# Mutations in a minibinder against fucose-specific lectin

The target is fucose-specific lectin from Suillus.

Target sequence: MSTSAAVSQSANMSDLLPTHFVGTTMNAVQNDEGKFRVYFQNKDYQIYEMSLNDPKSTVYTLLKLTNSNIPAARINTPIAAVASNDLEEIHVFYITVNSLVQEICHSKPHGWQKGATIGIAVENSTCLYAQDRSSHDTSASHHEAMLRVGFQSVVAPQTITEAYRLKDEWKTRVL

Starting binder sequence: NEDEEFLRRAKREARRIAEFALELMKEKGKIKPKRKTRELVNKKGKKFKVTYEISKDGKITVT

Predicted structure:
């Protein structure tokens, strides 16, 4: 029996999170209408999206984001997420089993895809933040959105390294 | 000195990224040539550029 690719199943909220450790991180984004997305590490250690489109509803939809094309998350990974264009563009950052700071991107035409590999984090680091400056851009075009991702890099582990994107190019600077 | 150590660490980082990318390509059964350059800026504002390449035969070069 084939599973429909267009259908997300309602969440079974009774058994989602790993119980072998404490401190699983979550990150959430929303639009102006109260549509809501949460990114978290499920008990299978994969990255999932929990969606709510009607803020008065108690029924969430779950979607697994990681797969054979998207590197496996480290156990107890930090997660950072930013969104723009009414949740049509979403960037999720996490740390892989190989300590890569990895992006997963959503776009309206393409859905979820593997994004950039940002850098290598110090082993076991939980330092991760993301910011999207595109919400301050009043231009009719959004092609120059600027993303920032902060992490604890193996290159300069004593402080924050910030990666930022302009016109599809990623650069880093030590703060 | 600090600049030399920063560049060494940046090149090691780039090699680790390239090695993982190559491993993933091998798991999918096809190695695609790849070249990626990234600018890094140290705390003093000095700019460094690091490039990694993966050849079609799976050789990694970092400059």
């Amino acid at each position: 029996m084939s599973t429909s690719a267009a259908v997300s199943q309602s969440a079974n909220m009774s058994d989602l999170l790993p119980t072998h450790f404490v401190g699983t991180t979550m990150n959430a984004v929303q639009n102006d209408e109260g549509k809501f997305r949460v990114y978290f590490q499920n008990k299978d250690y994969q990255i999932y999206e929990m969606s709510l489109n009607d803020p008065k509803s108690t029924v969430y939809t779950l979607l697994k984001l990681t797969n054979s094309n998207i590197p496996a998350a480290r156990i107890n990974t930090p997660i950072a997420a930013v969104a723009s264009n009414d949740l049509e563009e979403i960037h999720v950052f996490y740390i892989t089993v190989n300590s890569l700071v990895q992006e997963i991107c959503h776009s309206k035409p393409h859905g979820w895809q593997k994004g950039a590999t940002i850098g290598i984090a110090v082993e076991n680091s939980t330092c991760l933040y993301a910011q999207d400056r595109s919400s301050h851009d009043t231009s009719a075009s959004h092609h120059e959105a600027m993303l920032r991702v902060g992490f604890q890099s193996v290159v300069a582990p004593q402080t924050i390294t910030e990666a930022y994107r302009l016109k599809d190019e990623w650069k880093t600077r030590v703060l | 000195n600090e600049d030399e150590e920063f560049l060494r660490r940046a090149k090691r980082e780039a090699r680790r990224i390239a090695e993982f990318a190559l491993e993933l390509m091998k798991e999918k059964g096809k190695i695609k040539p790849k070249r990626k350059t990234r600018e890094l800026v140290n705390k003093k504002g000095k700019k460094f550029k690091v490039t990694y390449e993966i050849s079609k035969d799976g050789k990694i070069t970092v400059t």

All structures and outcomes here are computed predictions, plausible but unconfirmed by measurement.

## The binder's first strand and first helix

Binder L40, on the first strand, only grazes target T172. Is binding lower or higher after L40G?

Much lower, the prediction says, and the mutant has no reliable placement on the target. Glycine removes the side chain and frees the backbone, which may loosen a strand whose E39 and V41 pair with the target's backbone.

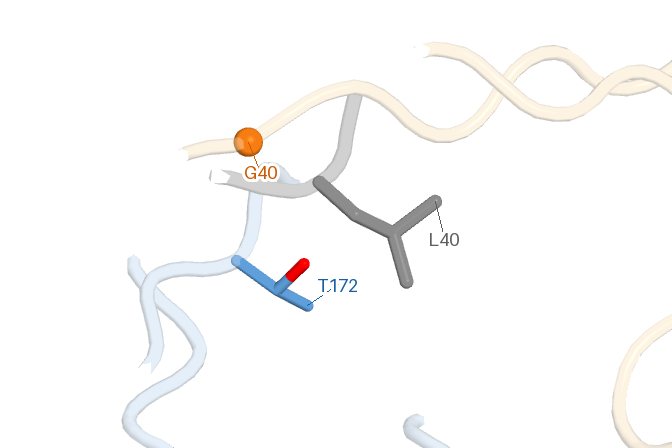
L40G beside target T172, with the old side chain in gray, the new residue in orange and the target in blue. The close-ups each come from a single predicted structure, whose polar contacts are dashed; only those that persist from model to model count as bonds in the text.

Binder R16, on the first helix, rests against target I120. Should we expect R16N to boost binding?

No, expect a decline. No dependable bound structure emerges. Asparagine is probably too short to cover I120 as arginine's long stem does, and it is less suited to a helix.

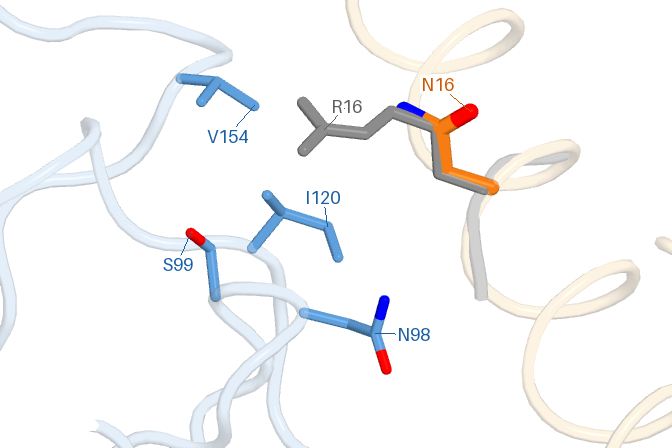
R16N overlaid on the parent's pose, with target N98, S99, I120 and V154.

R16Y replaces the same arginine, beside target I120, with an aromatic ring. How does this mutant bind compared with the parent sequence?

It is predicted to bind more weakly, and its position on the target is uncertain. Size alone seems not to replace arginine, whose flexibility or charge may matter.

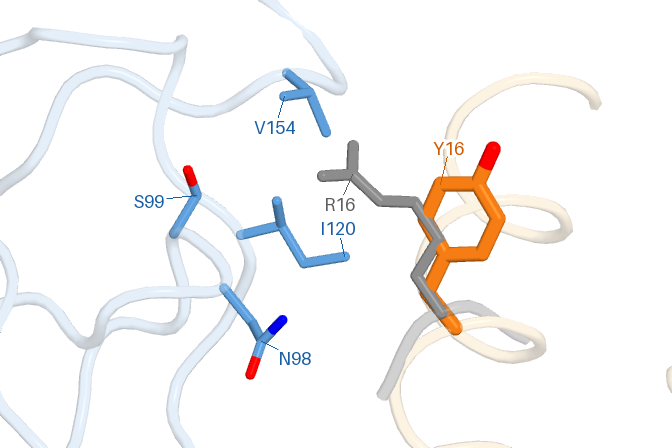
R16Y near target N98, S99, I120 and V154.

L40F puts a larger hydrophobic group where the binder's leucine brushes target T172. Is binding preserved?

No, predicted binding is greatly reduced. With no trustworthy pose, contacts cannot explain the loss, but extra hydrophobic bulk is apparently not enough here.

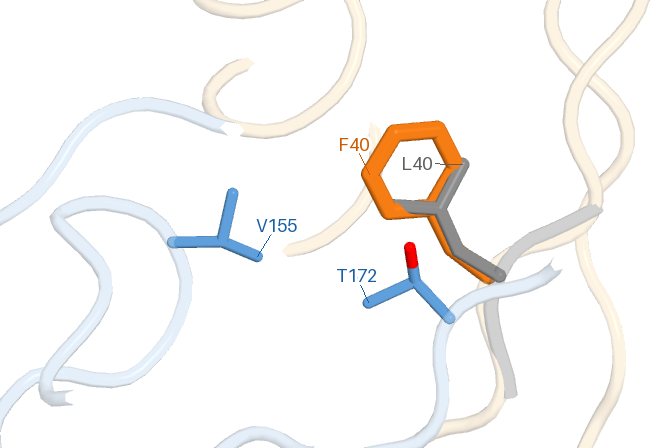
L40F with target V155 and T172.

Binder F20, on the helix, lies against target P71, N98 and L100. What does F20T do to affinity?

It lowers the predicted affinity, and the mutant is not placed with confidence. Small, polar threonine probably cannot cover the patch that the ring spans.

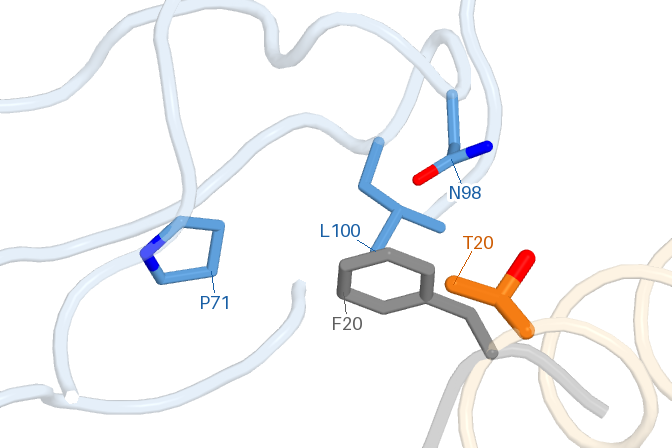
F20T with target P71, N98 and L100.

R16I offers target I120 a purely hydrophobic neighbour in place of the binder's arginine. Is binding lower or higher?

Far lower in the prediction, with no settled pose. Isoleucine is short and branches close to the backbone, so it may lack the reach needed. Like asparagine and tyrosine, it also gives up the positive charge.

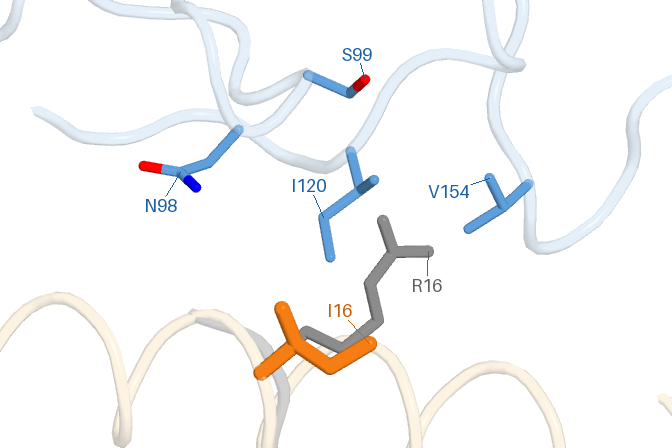
R16I near target N98, S99, I120 and V154.

L40K swaps the binder leucine that skims target T172 for a flexible, positive side chain. Should we expect a boost?

No, expect a steep decline. The bound arrangement is uncertain. One possibility is that a charge is poorly accommodated on this face of the strand.

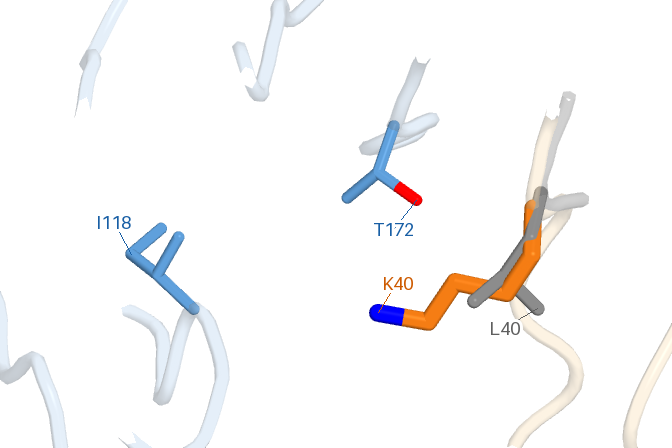
L40K overlaid on the parent's pose, with target I118 and T172.

## Contacts with the target's loops and strand edges

Binder R9, on the helix, leans on V155 in a target loop. How does R9F bind compared with the parent sequence?

It is predicted to bind far more weakly, and no clear pose is found. Although valine is hydrophobic, a rigid ring may fit less well than arginine, which can lay its stem on V155 while keeping its tip in polar surroundings.

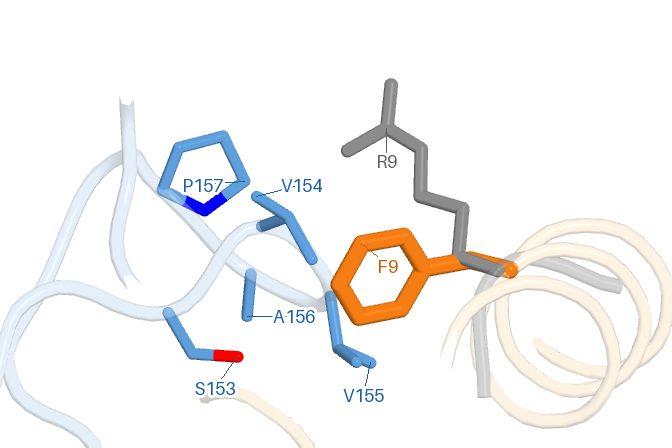
R9F overlaid on the parent's pose, with target residues S153 to P157.

Binder K28, farther along the helix, donates a hydrogen bond to N69 in a target loop. Is binding preserved in K28Y?

No, computed binding falls sharply, and the placement is unreliable. Tyrosine can also form hydrogen bonds, so its bulk or the loss of charge may be responsible, though the contacts do not settle this.

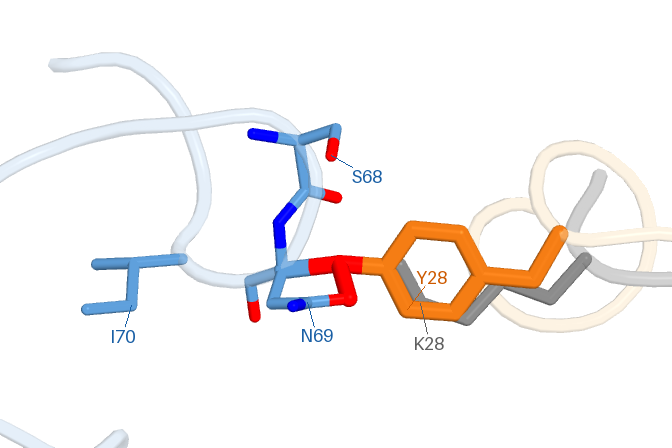
K28Y with target S68, N69 and I70.

Binder N42, on the strand, makes only glancing contact with target V174. What does N42V do to affinity?

It lowers the modelled affinity greatly, leaving no credible pose. So faint a contact does not explain the loss. Asparagine may instead support the binder's local shape.

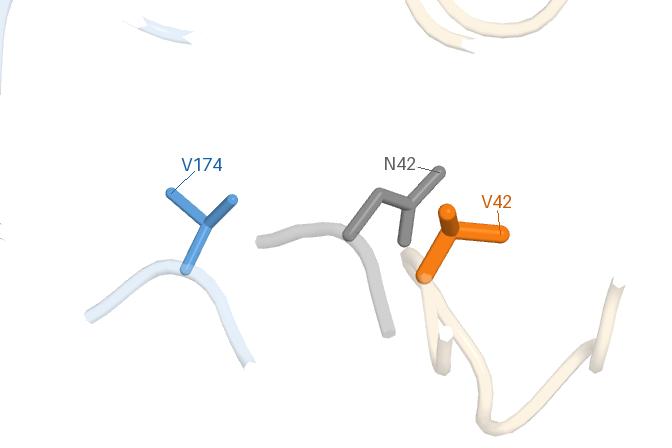
N42V overlaid on the parent's pose, beside target V174.

Binder R38 reaches from the strand to hydrogen-bond with the backbone of target T117 and I118. Is binding lower or higher after R38F?

It is predicted to be much lower, with no well-defined complex. Arginine is a good donor to backbone carbonyls, and phenylalanine's inability to make such bonds is the likely cause.

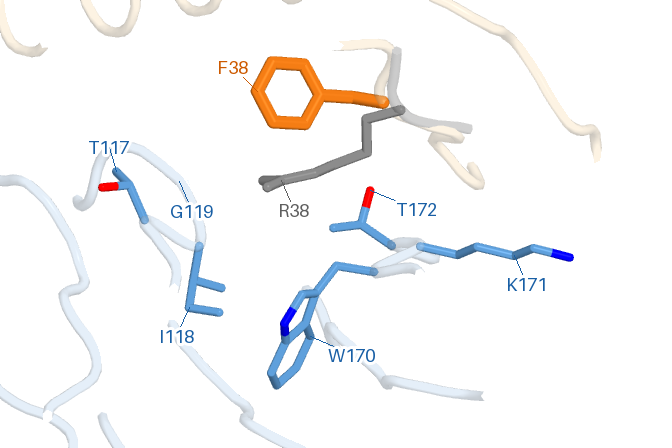
R38F overlaid on the parent's pose, with target T117 to G119 and W170 to T172.

L40Y places a ring tipped with a hydroxyl where the binder's leucine just reaches target T172. Should we expect it to boost binding?

Yes, a boost is predicted, and L40Y joins the parent sequence. Y40 settles against target V155, and the backbone of binder E39 gains a further hydrogen bond to target T172. Since phenylalanine fares so poorly, the hydroxyl appears decisive. It may let the ring cover V155 while presenting a polar tip to water, but the contacts show no partner for it.

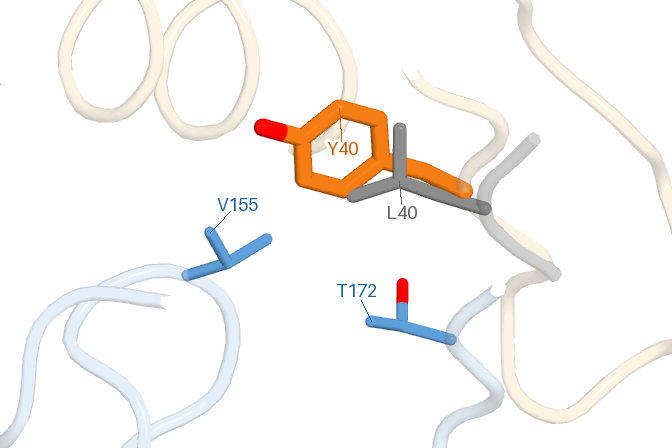
L40Y with target V155 and T172.

In this new parent sequence, binder L24 on the helix scarcely meets target K114. How does L24E bind by comparison?

It is predicted to bind more tightly, and the mutation is kept. E24 forms a salt bridge with K114, and binder E39 gains one with target K171. Meanwhile binder F20 loses contact with target P71, and binder K28 loses its bond to target N69. Pairing with the target's lysines seems to outweigh those losses.

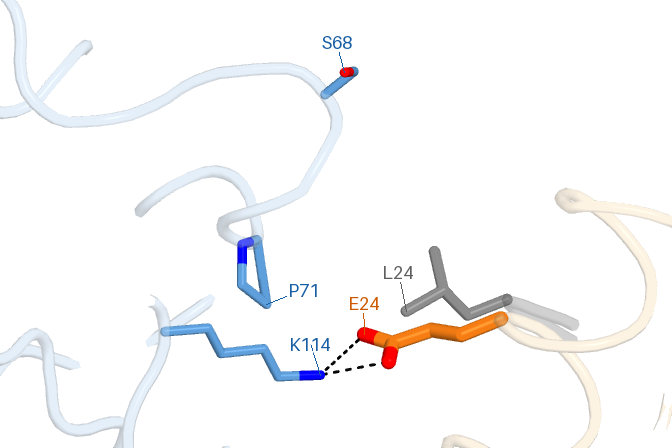
L24E with target S68, P71 and K114.

Binder V41 pairs through its backbone with target T172 and V174, and lies against target R173. Is binding preserved when V41S is added to L40Y/L24E?

Preserved and improved, by prediction, so V41S is carried forward too. Serine makes the same contacts as valine, which leaves the gain unexplained. A small polar group may simply be more comfortable beside the charged R173.

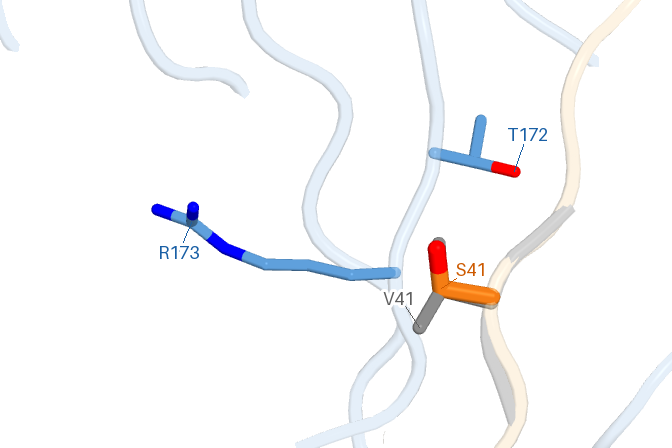
V41S with target T172 and R173.

## Where the helix meets target I120

Binder E13 nestles among target G119, I120, V154 and V155, and hydrogen-bonds to the backbone of I120. What does E13L do to affinity in the parent sequence, now L40Y/L24E/V41S?

It lowers the predicted affinity severely, and no convincing pose remains. The surroundings look hydrophobic, but leucine cannot accept a hydrogen bond and probably leaves the target's backbone without a partner.

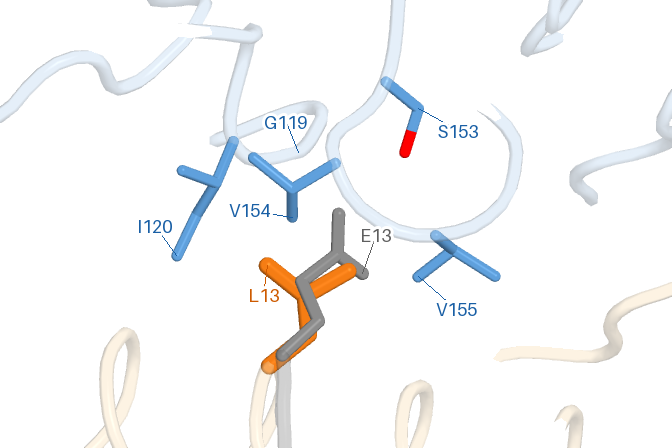
E13L among target G119, I120, S153, V154 and V155.

E13V puts a shorter, branched side chain in place of the glutamate bonded to target I120. Is binding lower or higher?

Far lower, as computed. V13 still touches target I120 and V155, but loses G119, V154 and the hydrogen bond. Elsewhere, binder I17 and R38 pick up contacts with target T117, and binder Y40 with target T172, while E39 loses its extra bond to T172. These shifts apparently cannot make up for glutamate's reach and polar tip.

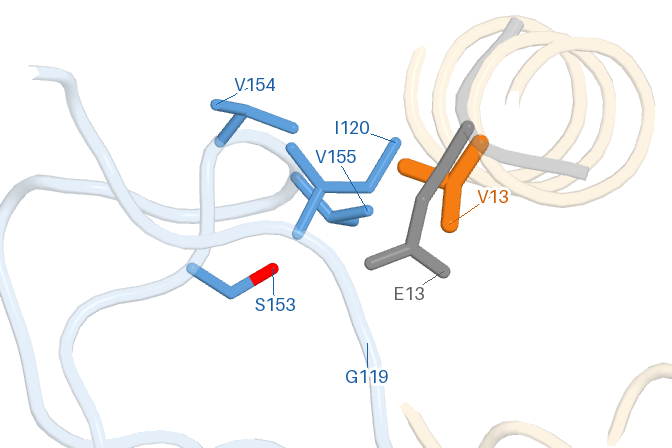
E13V among target G119, I120, S153, V154 and V155.

E13R keeps a long polar side chain where the binder meets the backbone of target I120, but reverses its charge. Should we expect a boost?

No, expect a large decline. The mutant cannot be positioned reliably. Arginine is bulkier and donates hydrogen bonds where glutamate accepts them, so all three replacements suggest that this site needs an acceptor.

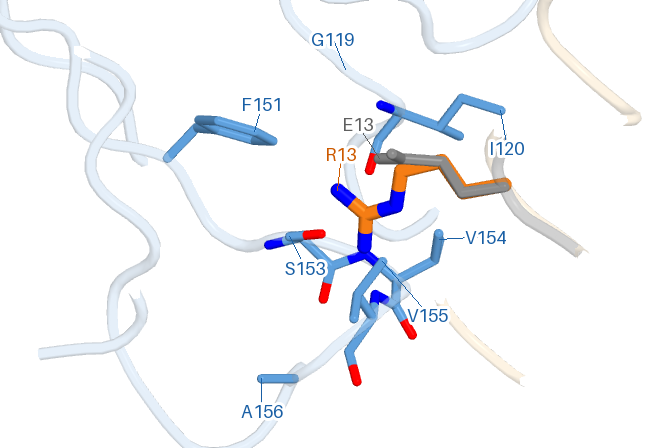
E13R overlaid on the parent's pose, with target G119, I120, F151 and S153 to A156.

## The whole interface

The best design is L24E/L40Y/V41S. It is predicted to bind far better than the starting sequence, and its interface is modelled with confidence.

Its sequence: NEDEEFLRRAKREARRIAEFALEEMKEKGKIKPKRKTREYSNKKGKKFKVTYEISKDGKITVT

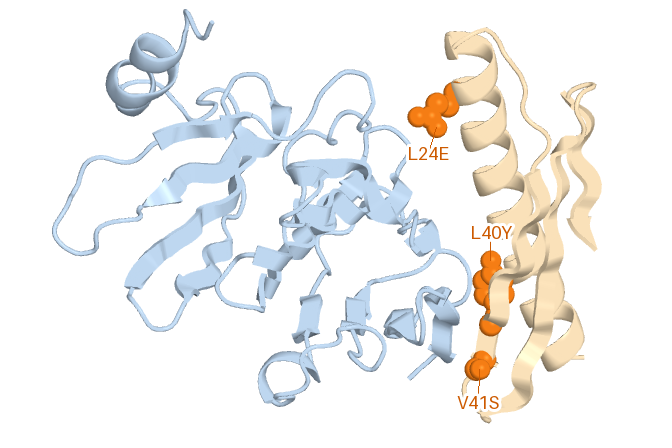
The whole complex, with the target in pale blue, the binder in pale orange and the L24E/L40Y/V41S side chains as orange spheres.

The predictions favor a binder that lays a helix across target I120 and V155 and pairs a strand with target T172 and V174. On the helix, they favor glutamate at 13 to bond with the backbone of I120, flanked by long, flexible arginines at 9 and 16. Phenylalanine at 20 covers target N98 and L100, and glutamate at 24 pairs with target K114. Binder F6 and I17 add hydrophobic contacts, though neither is varied here.

On the strand, the predictions favor arginine at 38 to bond with the backbone of target I118, and tyrosine at 40 to cover V155. Positions 39 and 41 supply the backbone pairing, with serine preferred to valine at 41.

They disfavor glycine, lysine or phenylalanine at binder position 40, threonine at 20 and asparagine at 16. Above all, they warn against making a polar binder residue hydrophobic just because a hydrophobic target residue is nearby. Every aliphatic or aromatic replacement tried at binder positions 9, 13, 16, 28, 38 and 42 lowers predicted binding.